# Reshaping a nanobody interface on an archaeal UPF0235 protein

The starting design was a 126-residue nanobody, modelled with its CDR2 loop against a helix of the target and its CDR3 loop reaching an acidic loop beside it. The target was UPF0235 protein ENR28_02090, from a Candidatus Woesearchaeota archaeon.

Target sequence: MQLAEHIRNGKLAVRVKPNAKETKIQGYDDGRKAVLIDVAAPPEDDKANVELLKFLKRELGKPVLLHSGATSREKIISVP

Starting nanobody: QVQLQESGGGLVAAGGSLRLSCAASGNTSSIKNIGWYRQAPGKERELVASIIEDVLATYADSVKGRFTISRDNAKNTVYLAMASLKPEDTAVYYCAASLNFRGTRALRRPSNWDYWGQGTQVTVSS

Computed backbone of the complex, before any changes:
């Protein structure tokens, strides 16, 4: 699955599962229009958020921003 | 060792803008978190904005939508762009760096920061 095909107007919707064994794309939730991502970090104190953003930066080859959802499993990522 | 030097403070009318700079020198590759605190007269220092692990920007609720933190890694400089300034933004602004990963909650405690600048005064007149 390529993340770029799910970017709409510079935004990527994701749903995260923290405390996973490894950080990886699990799939796509067509009902939520969101990429499902396992995150190998706990959700506390932005640990999962930092791991997610590092992962997305690697996958997309450029910096990304957390647009919304800092305390939610459902997040919007700005992809400039 | 890391040294931090702030600049860009001054007097500005309410509704105005300023951009603060924090120049970092020394062992800057070891920095995990960098950010801005402020301290108003008679109040405790409070975290204003931070960049965590060069990927996550965070803001205090009181400045969201008005302040933007950014970093120029080529110049080892962090900026705080302040817009729509209010008299209650009047404070000494401090740049701080942490060598260990800390999340936003932990970074609200000044003791979790390893290095501090000397501060720059921002005064917003009504």

Every structure and every change in binding came from computation, not experiment. Numbering runs sequentially along each chain, rather than by an antibody scheme.

In CDR2, I52, E53, V55 and L56 gathered around the target's helical V50, and E53 formed a salt bridge with target K54. In CDR3, F101 lay against target K47 and V50, while G103, T104 and R105 hydrogen-bonded through their backbones to target D45. T104 also bonded to target D46. Each variant was built on, and compared with, the best design so far, called the template.

## CDR2 and the helix

The V55Y+G103K variant's engagement with the target likely faded sharply. V55 had nestled against target V50, L53 and K54, and G103 had bonded to target D45, but the variant could not be placed reliably. Both mutations added bulk, and either could have caused crowding.

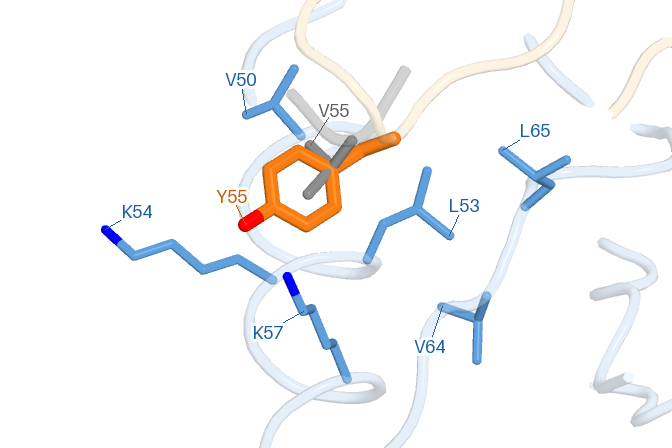
V55Y near target V50, L53 and K54, with the old side chain gray, the new one orange and target residues blue. Each close-up shows one of several predicted models, with close polar atoms joined by dashes; the text counts only contacts that most of the models share.

Swapping in V55W alone was predicted to leave a much weaker binder, again with no dependable pose. Valine's compact, nonpolar side chain suited target V50, L53 and the hydrocarbon stem of K54. Tryptophan's double ring was probably too large for that space.

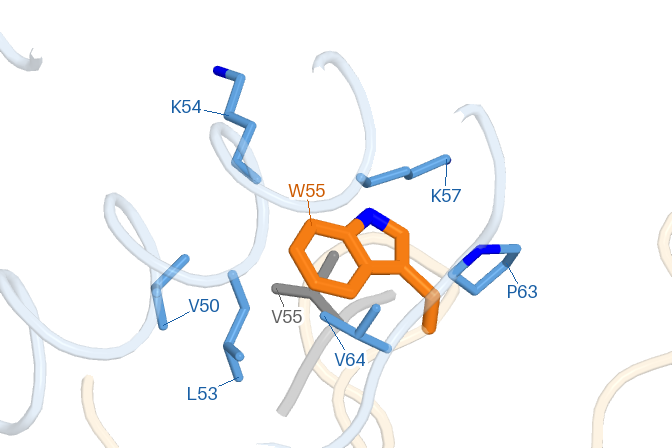
V55W beside target V50, L53, K54 and K57.

With E53Q+L56Y, the computed result was severe impairment. Glutamine removed the charge that had paired with target K54, and tyrosine enlarged a side chain that had touched target D46, V50, L53 and L66. No convincing pose emerged, and the two effects could not be separated. The starting design remained the template.

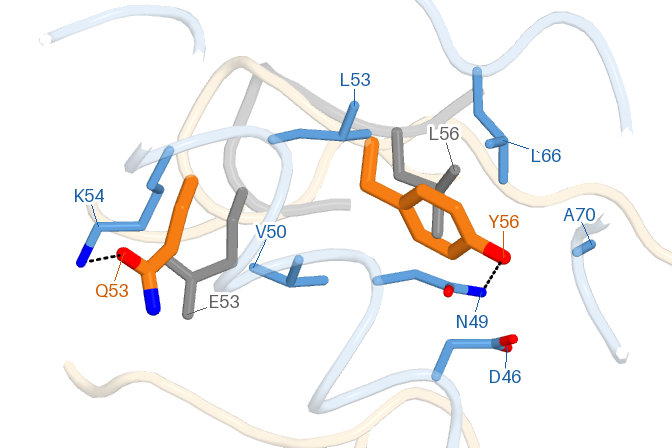
E53Q+L56Y with target D46, V50, L53, K54 and L66.

## CDR3 and the acidic loop

The R102W variant's engagement likely held steady, and it was not carried forward. R102 had only grazed target D45, and tryptophan found no lasting partner. The backbone bonds from G103 and R105 to that aspartate disappeared, suggesting that they were dispensable.

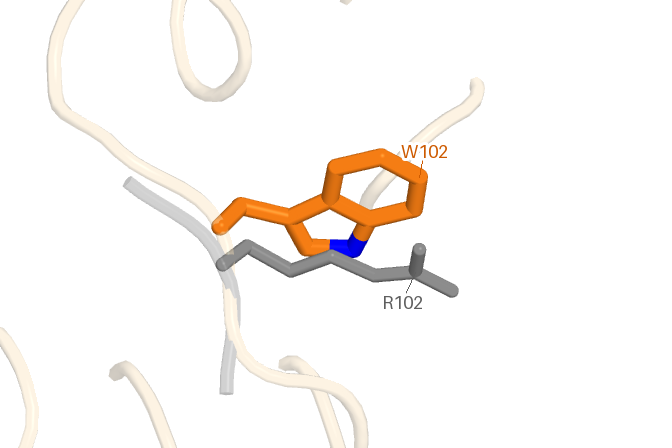
R102W, with no target residue close enough to draw.

Introducing F101I+G103S was expected to give a roughly equal binder. I101 gave up phenylalanine's contacts with target K47 and V50, while S103 rested against target D45 instead of bonding to it. R105 gained a salt bridge to that aspartate, and T104 bonded to its backbone but lost a backbone bond to target D46. In CDR2, I52 and L56 slipped from target V50 and L66, respectively. Gains and losses apparently balanced, and the template stayed.

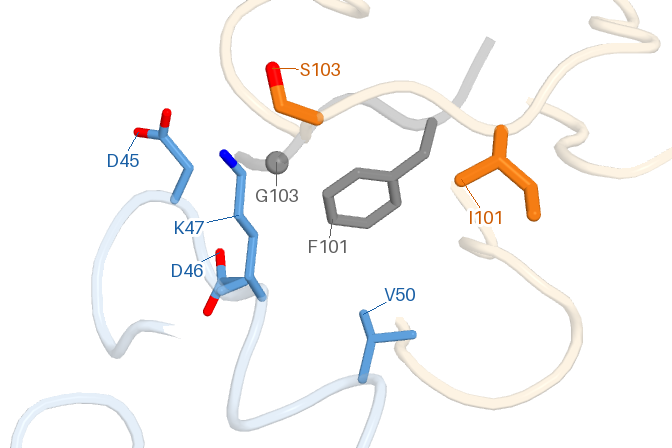
F101I+G103S near target D45, D46, K47 and V50.

The binder was next changed by F101I+R105S, and the prediction was enhancement. I101 again made no steady contact, while S105 hydrogen-bonded to target D45 in place of arginine's backbone bond. G103 lost its bond to target D45, and T104 its backbone bond to target D46. However, T104 now packed against target D45 and formed a backbone-to-backbone hydrogen bond with it. Smaller side chains may have let CDR3 settle more snugly, though neither mutation could be credited alone. This variant became the template.

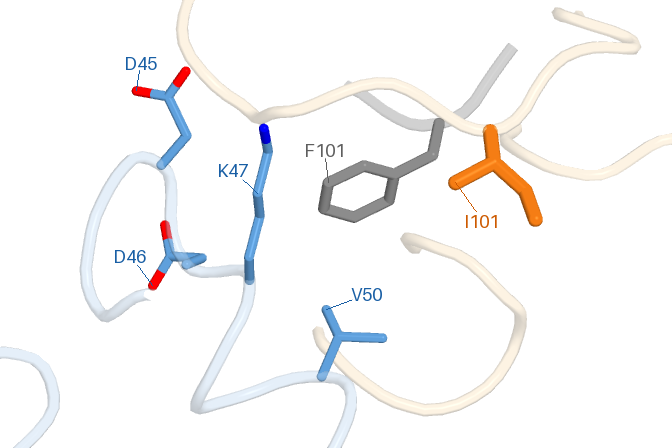
F101I with target D45, D46, K47 and V50.

Engagement by the G103L variant likely fell steeply. Glycine had only brushed target D45 and K47. Leucine pressed against both, but the backbone-to-backbone bond between T104 and target D45 vanished. The added side chain probably displaced the loop, at a cost its own contacts could not repay.

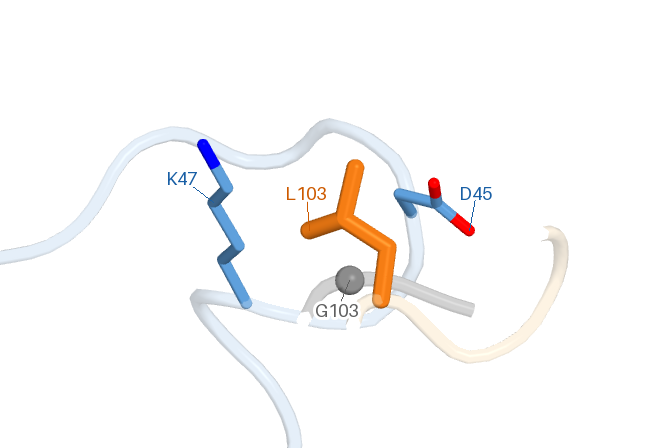
G103L beside target D45 and K47.

## CDR2 between strand and helix

Swapping in A57L was predicted to make a stronger binder. Alanine at this CDR2 position had no consistent contact, whereas leucine reached L65 on a target strand. Pairing these nonpolar side chains plausibly buried extra surface, with no existing contact lost. A57L joined F101I+R105S in the template.

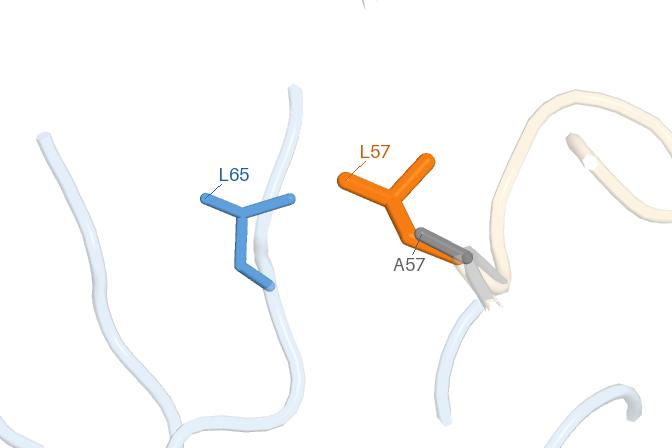
A57L beside target L65.

For L56P+S105N, the modelled consequence was major impairment. L56 had lain against target D46, V50 and L53, and S105 had bonded to target D45; the variant had no reliable pose. Proline restricts the backbone and lacks leucine's reach, while asparagine places its polar group differently from serine. Either could have mattered.

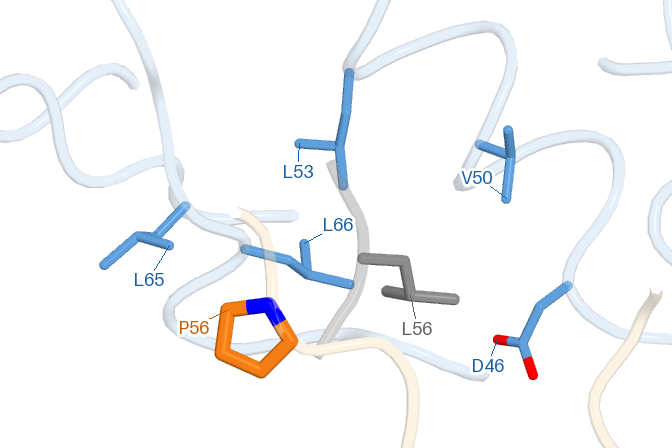
L56P laid onto the earlier design's pose, near target D46, V50 and L53.

The D54T+V55F variant's engagement likely weakened greatly, and its placement became uncertain. Threonine could not reproduce the salt bridge between binder D54 and target K57. Phenylalanine also put a ring into valine's space against the helix, so lost charge and crowding were both plausible causes.

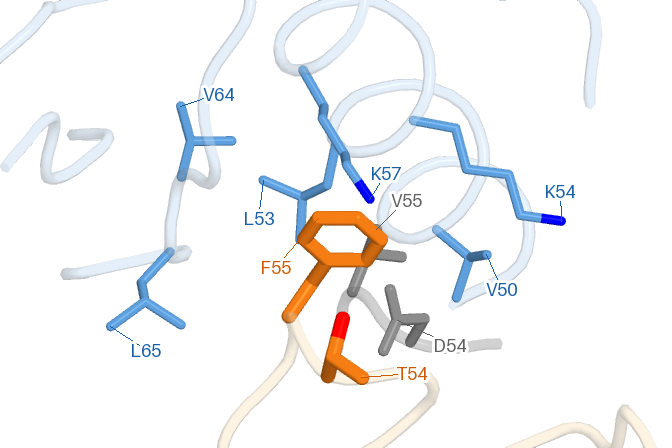
D54T+V55F with target V50, L53, K54 and K57.

## Around position 103 of CDR3

Introducing G103N was expected to leave a far weaker binder. Where glycine had skimmed target D45 and K47, asparagine only skimmed K47, and T104 lost its backbone-to-backbone bond to target D45. A polar side chain thus disturbed the same bond as leucine, pointing to size or backbone shape as the problem.

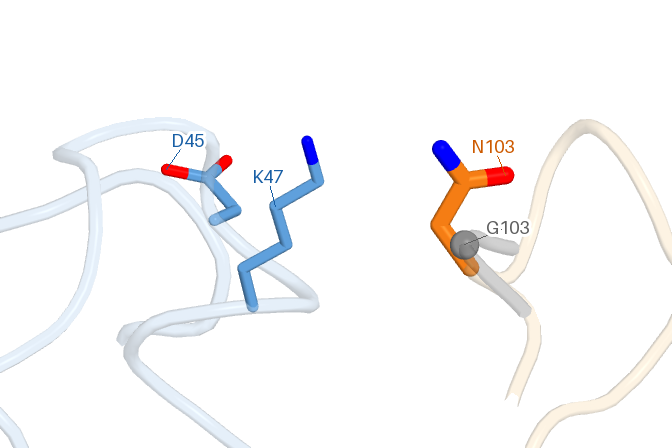
G103N near target D45 and K47.

When the binder was changed by G103K alone, a large impairment was predicted. Lysine might seem a natural partner for target D45, but it packed there without forming a salt bridge. S105 gained a backbone bond to that aspartate, yet T104's backbone-to-backbone bond was again lost.

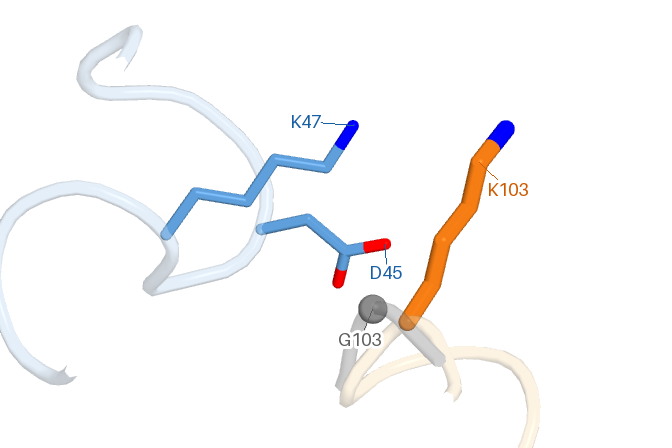
G103K near target D45 and K47.

Engagement by the V55I+G103T variant likely dropped sharply. I55 kept valine's helix contacts and added target K57, while T103 touched and hydrogen-bonded to target D45. Once more, T104 lost its backbone pairing with that residue. This resembled the single mutations at 103, although isoleucine's share remained unknown.

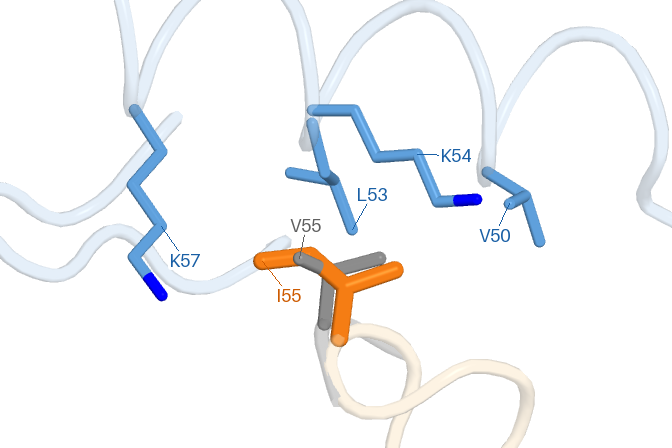
V55I beside target V50, L53, K54 and K57.

## Across the helix and the acidic loop

Swapping in V55R+T104E was predicted to weaken the binder drastically, and no trustworthy pose resulted. Arginine brought a long, positive side chain to valine's site near target K54. Glutamate replaced the threonine bonded to target D45 and D46 with another negative charge. Repulsion was plausible at both sites.

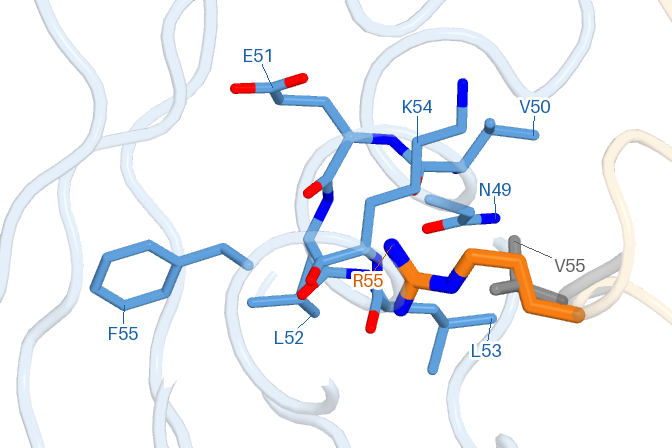
V55R laid onto the earlier design's pose, near target V50, L53 and K54.

With V55Y+L56W, the computed effect was a heavy loss of binding. Valine and leucine had together covered target V50 and L53. Two large aromatic side chains probably overfilled that area, though the variant's position was too uncertain to show how.

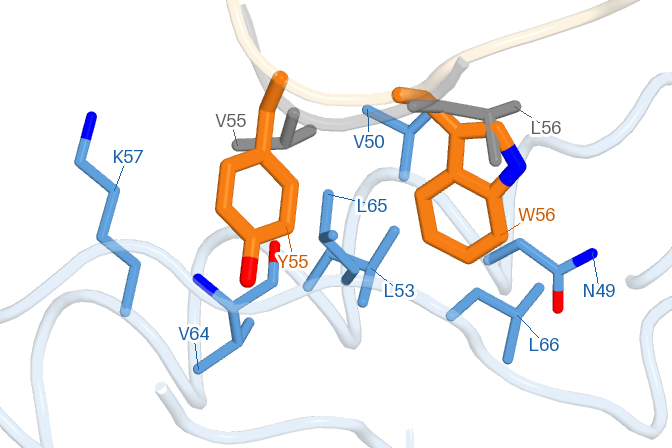
V55Y+L56W laid onto the earlier design's pose, near target V50, L53 and K57.

The V55P+L56I variant's engagement likely diminished greatly, with no settled pose. These replacements for the helix-facing pair added almost no bulk, but proline removes a backbone hydrogen-bond donor and isoleucine branches closer to the backbone than leucine. Shape may therefore have mattered as well as size.

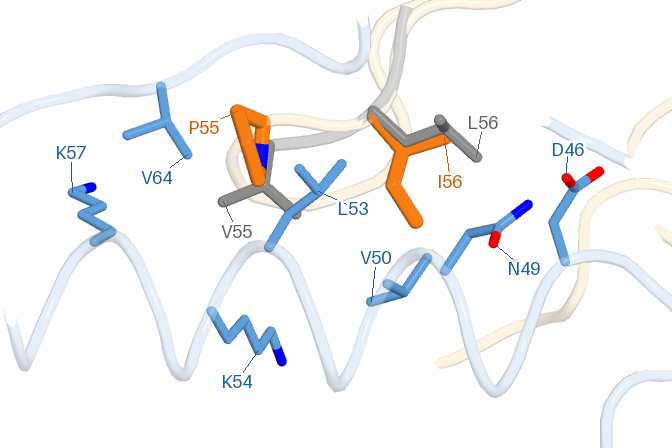
V55P+L56I laid onto the earlier design's pose, near target D46, V50, L53 and K54.

Introducing I52Y in CDR2 was expected to give a much poorer binder. Isoleucine had made only glancing contact with target V50, whereas tyrosine packed against it. L56 regained target L66, and E53 lost its packing on target K54. The ring may have shifted CDR2, but these contacts did not explain so large a decline.

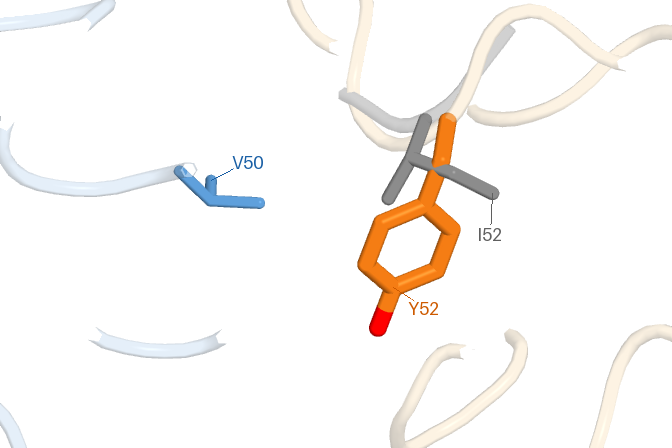
I52Y beside target V50.

The binder was changed by I101F+G103S, and impairment was predicted, though less than for the larger residues at 103. Restored phenylalanine touched target V50, which isoleucine had not, and serine leaned on target D45, which glycine had only grazed. T104 kept its backbone pairing, so the contacts left the decline unexplained.

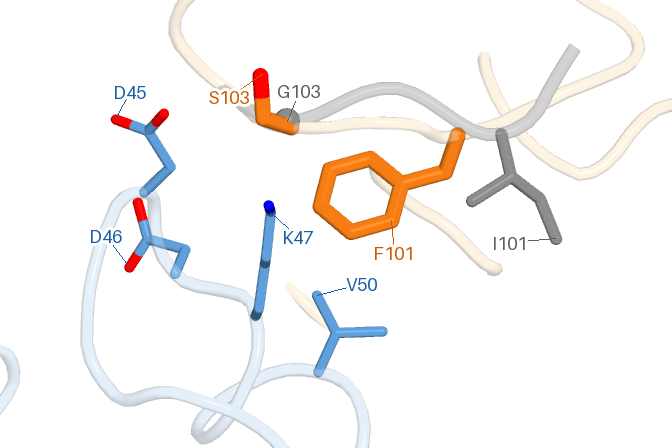
I101F+G103S near target D45, D46, K47 and V50.

Engagement by the V55G+T104L variant likely faded severely, and it could not be positioned reliably. Glycine removed the side chain that had met target V50, L53 and K54. Leucine lacked threonine's hydroxyl, a natural partner for target D45 and D46. Either loss could have been responsible.

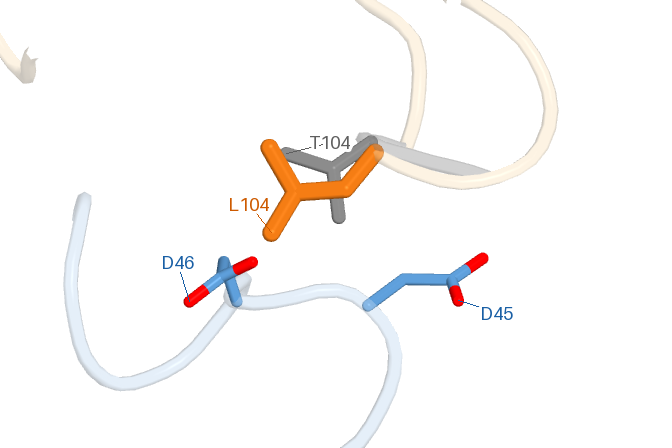
T104L laid onto the earlier design's pose, near target D45 and D46.

## What the target favors

The best design carried A57L+F101I+R105S. It was predicted to bind far better than the start, with moderate confidence in the modelled interface.

Final nanobody: QVQLQESGGGLVAAGGSLRLSCAASGNTSSIKNIGWYRQAPGKERELVASIIEDVLLTYADSVKGRFTISRDNAKNTVYLAMASLKPEDTAVYYCAASLNIRGTSALRRPSNWDYWGQGTQVTVSS

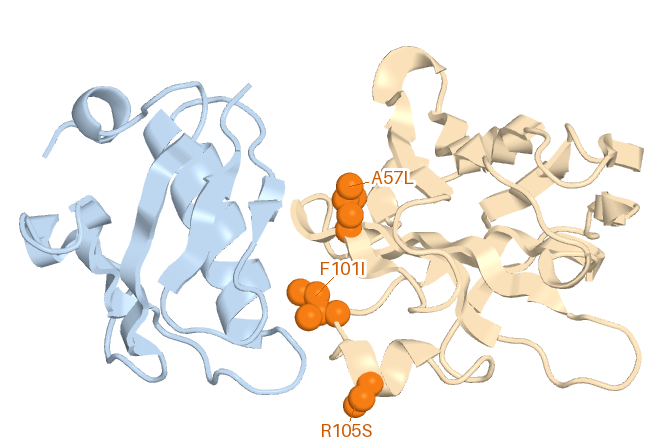
The final complex, with the target pale blue, the binder pale orange and side chains that differ from the start as orange spheres.

In CDR2, the predictions favored aliphatic side chains: V55 and L56 over target V50 and L53, and L57 reaching target L65. Acidic E53 and D54 complemented target K54 and K57. In CDR3, they favored small hydroxyl-bearing residues, T104 at target D45 and D46 and S105 at target D45, with glycine at 103 apparently leaving room for T104's backbone pairing. I101 and R102 made little contact. Positions 53, 54, 56, 101, 104 and 105 changed only in combinations, so their individual preferences were less certain.

The predictions argued against aromatic bulk at 52 and 55, and against residues larger than serine at 103. Combinations that put proline in CDR2, removed its acidic charges or replaced T104 also fared badly. Added contacts were no guarantee of better predicted binding: the single mutation that helped reached nearby nonpolar surface while leaving the existing interface intact.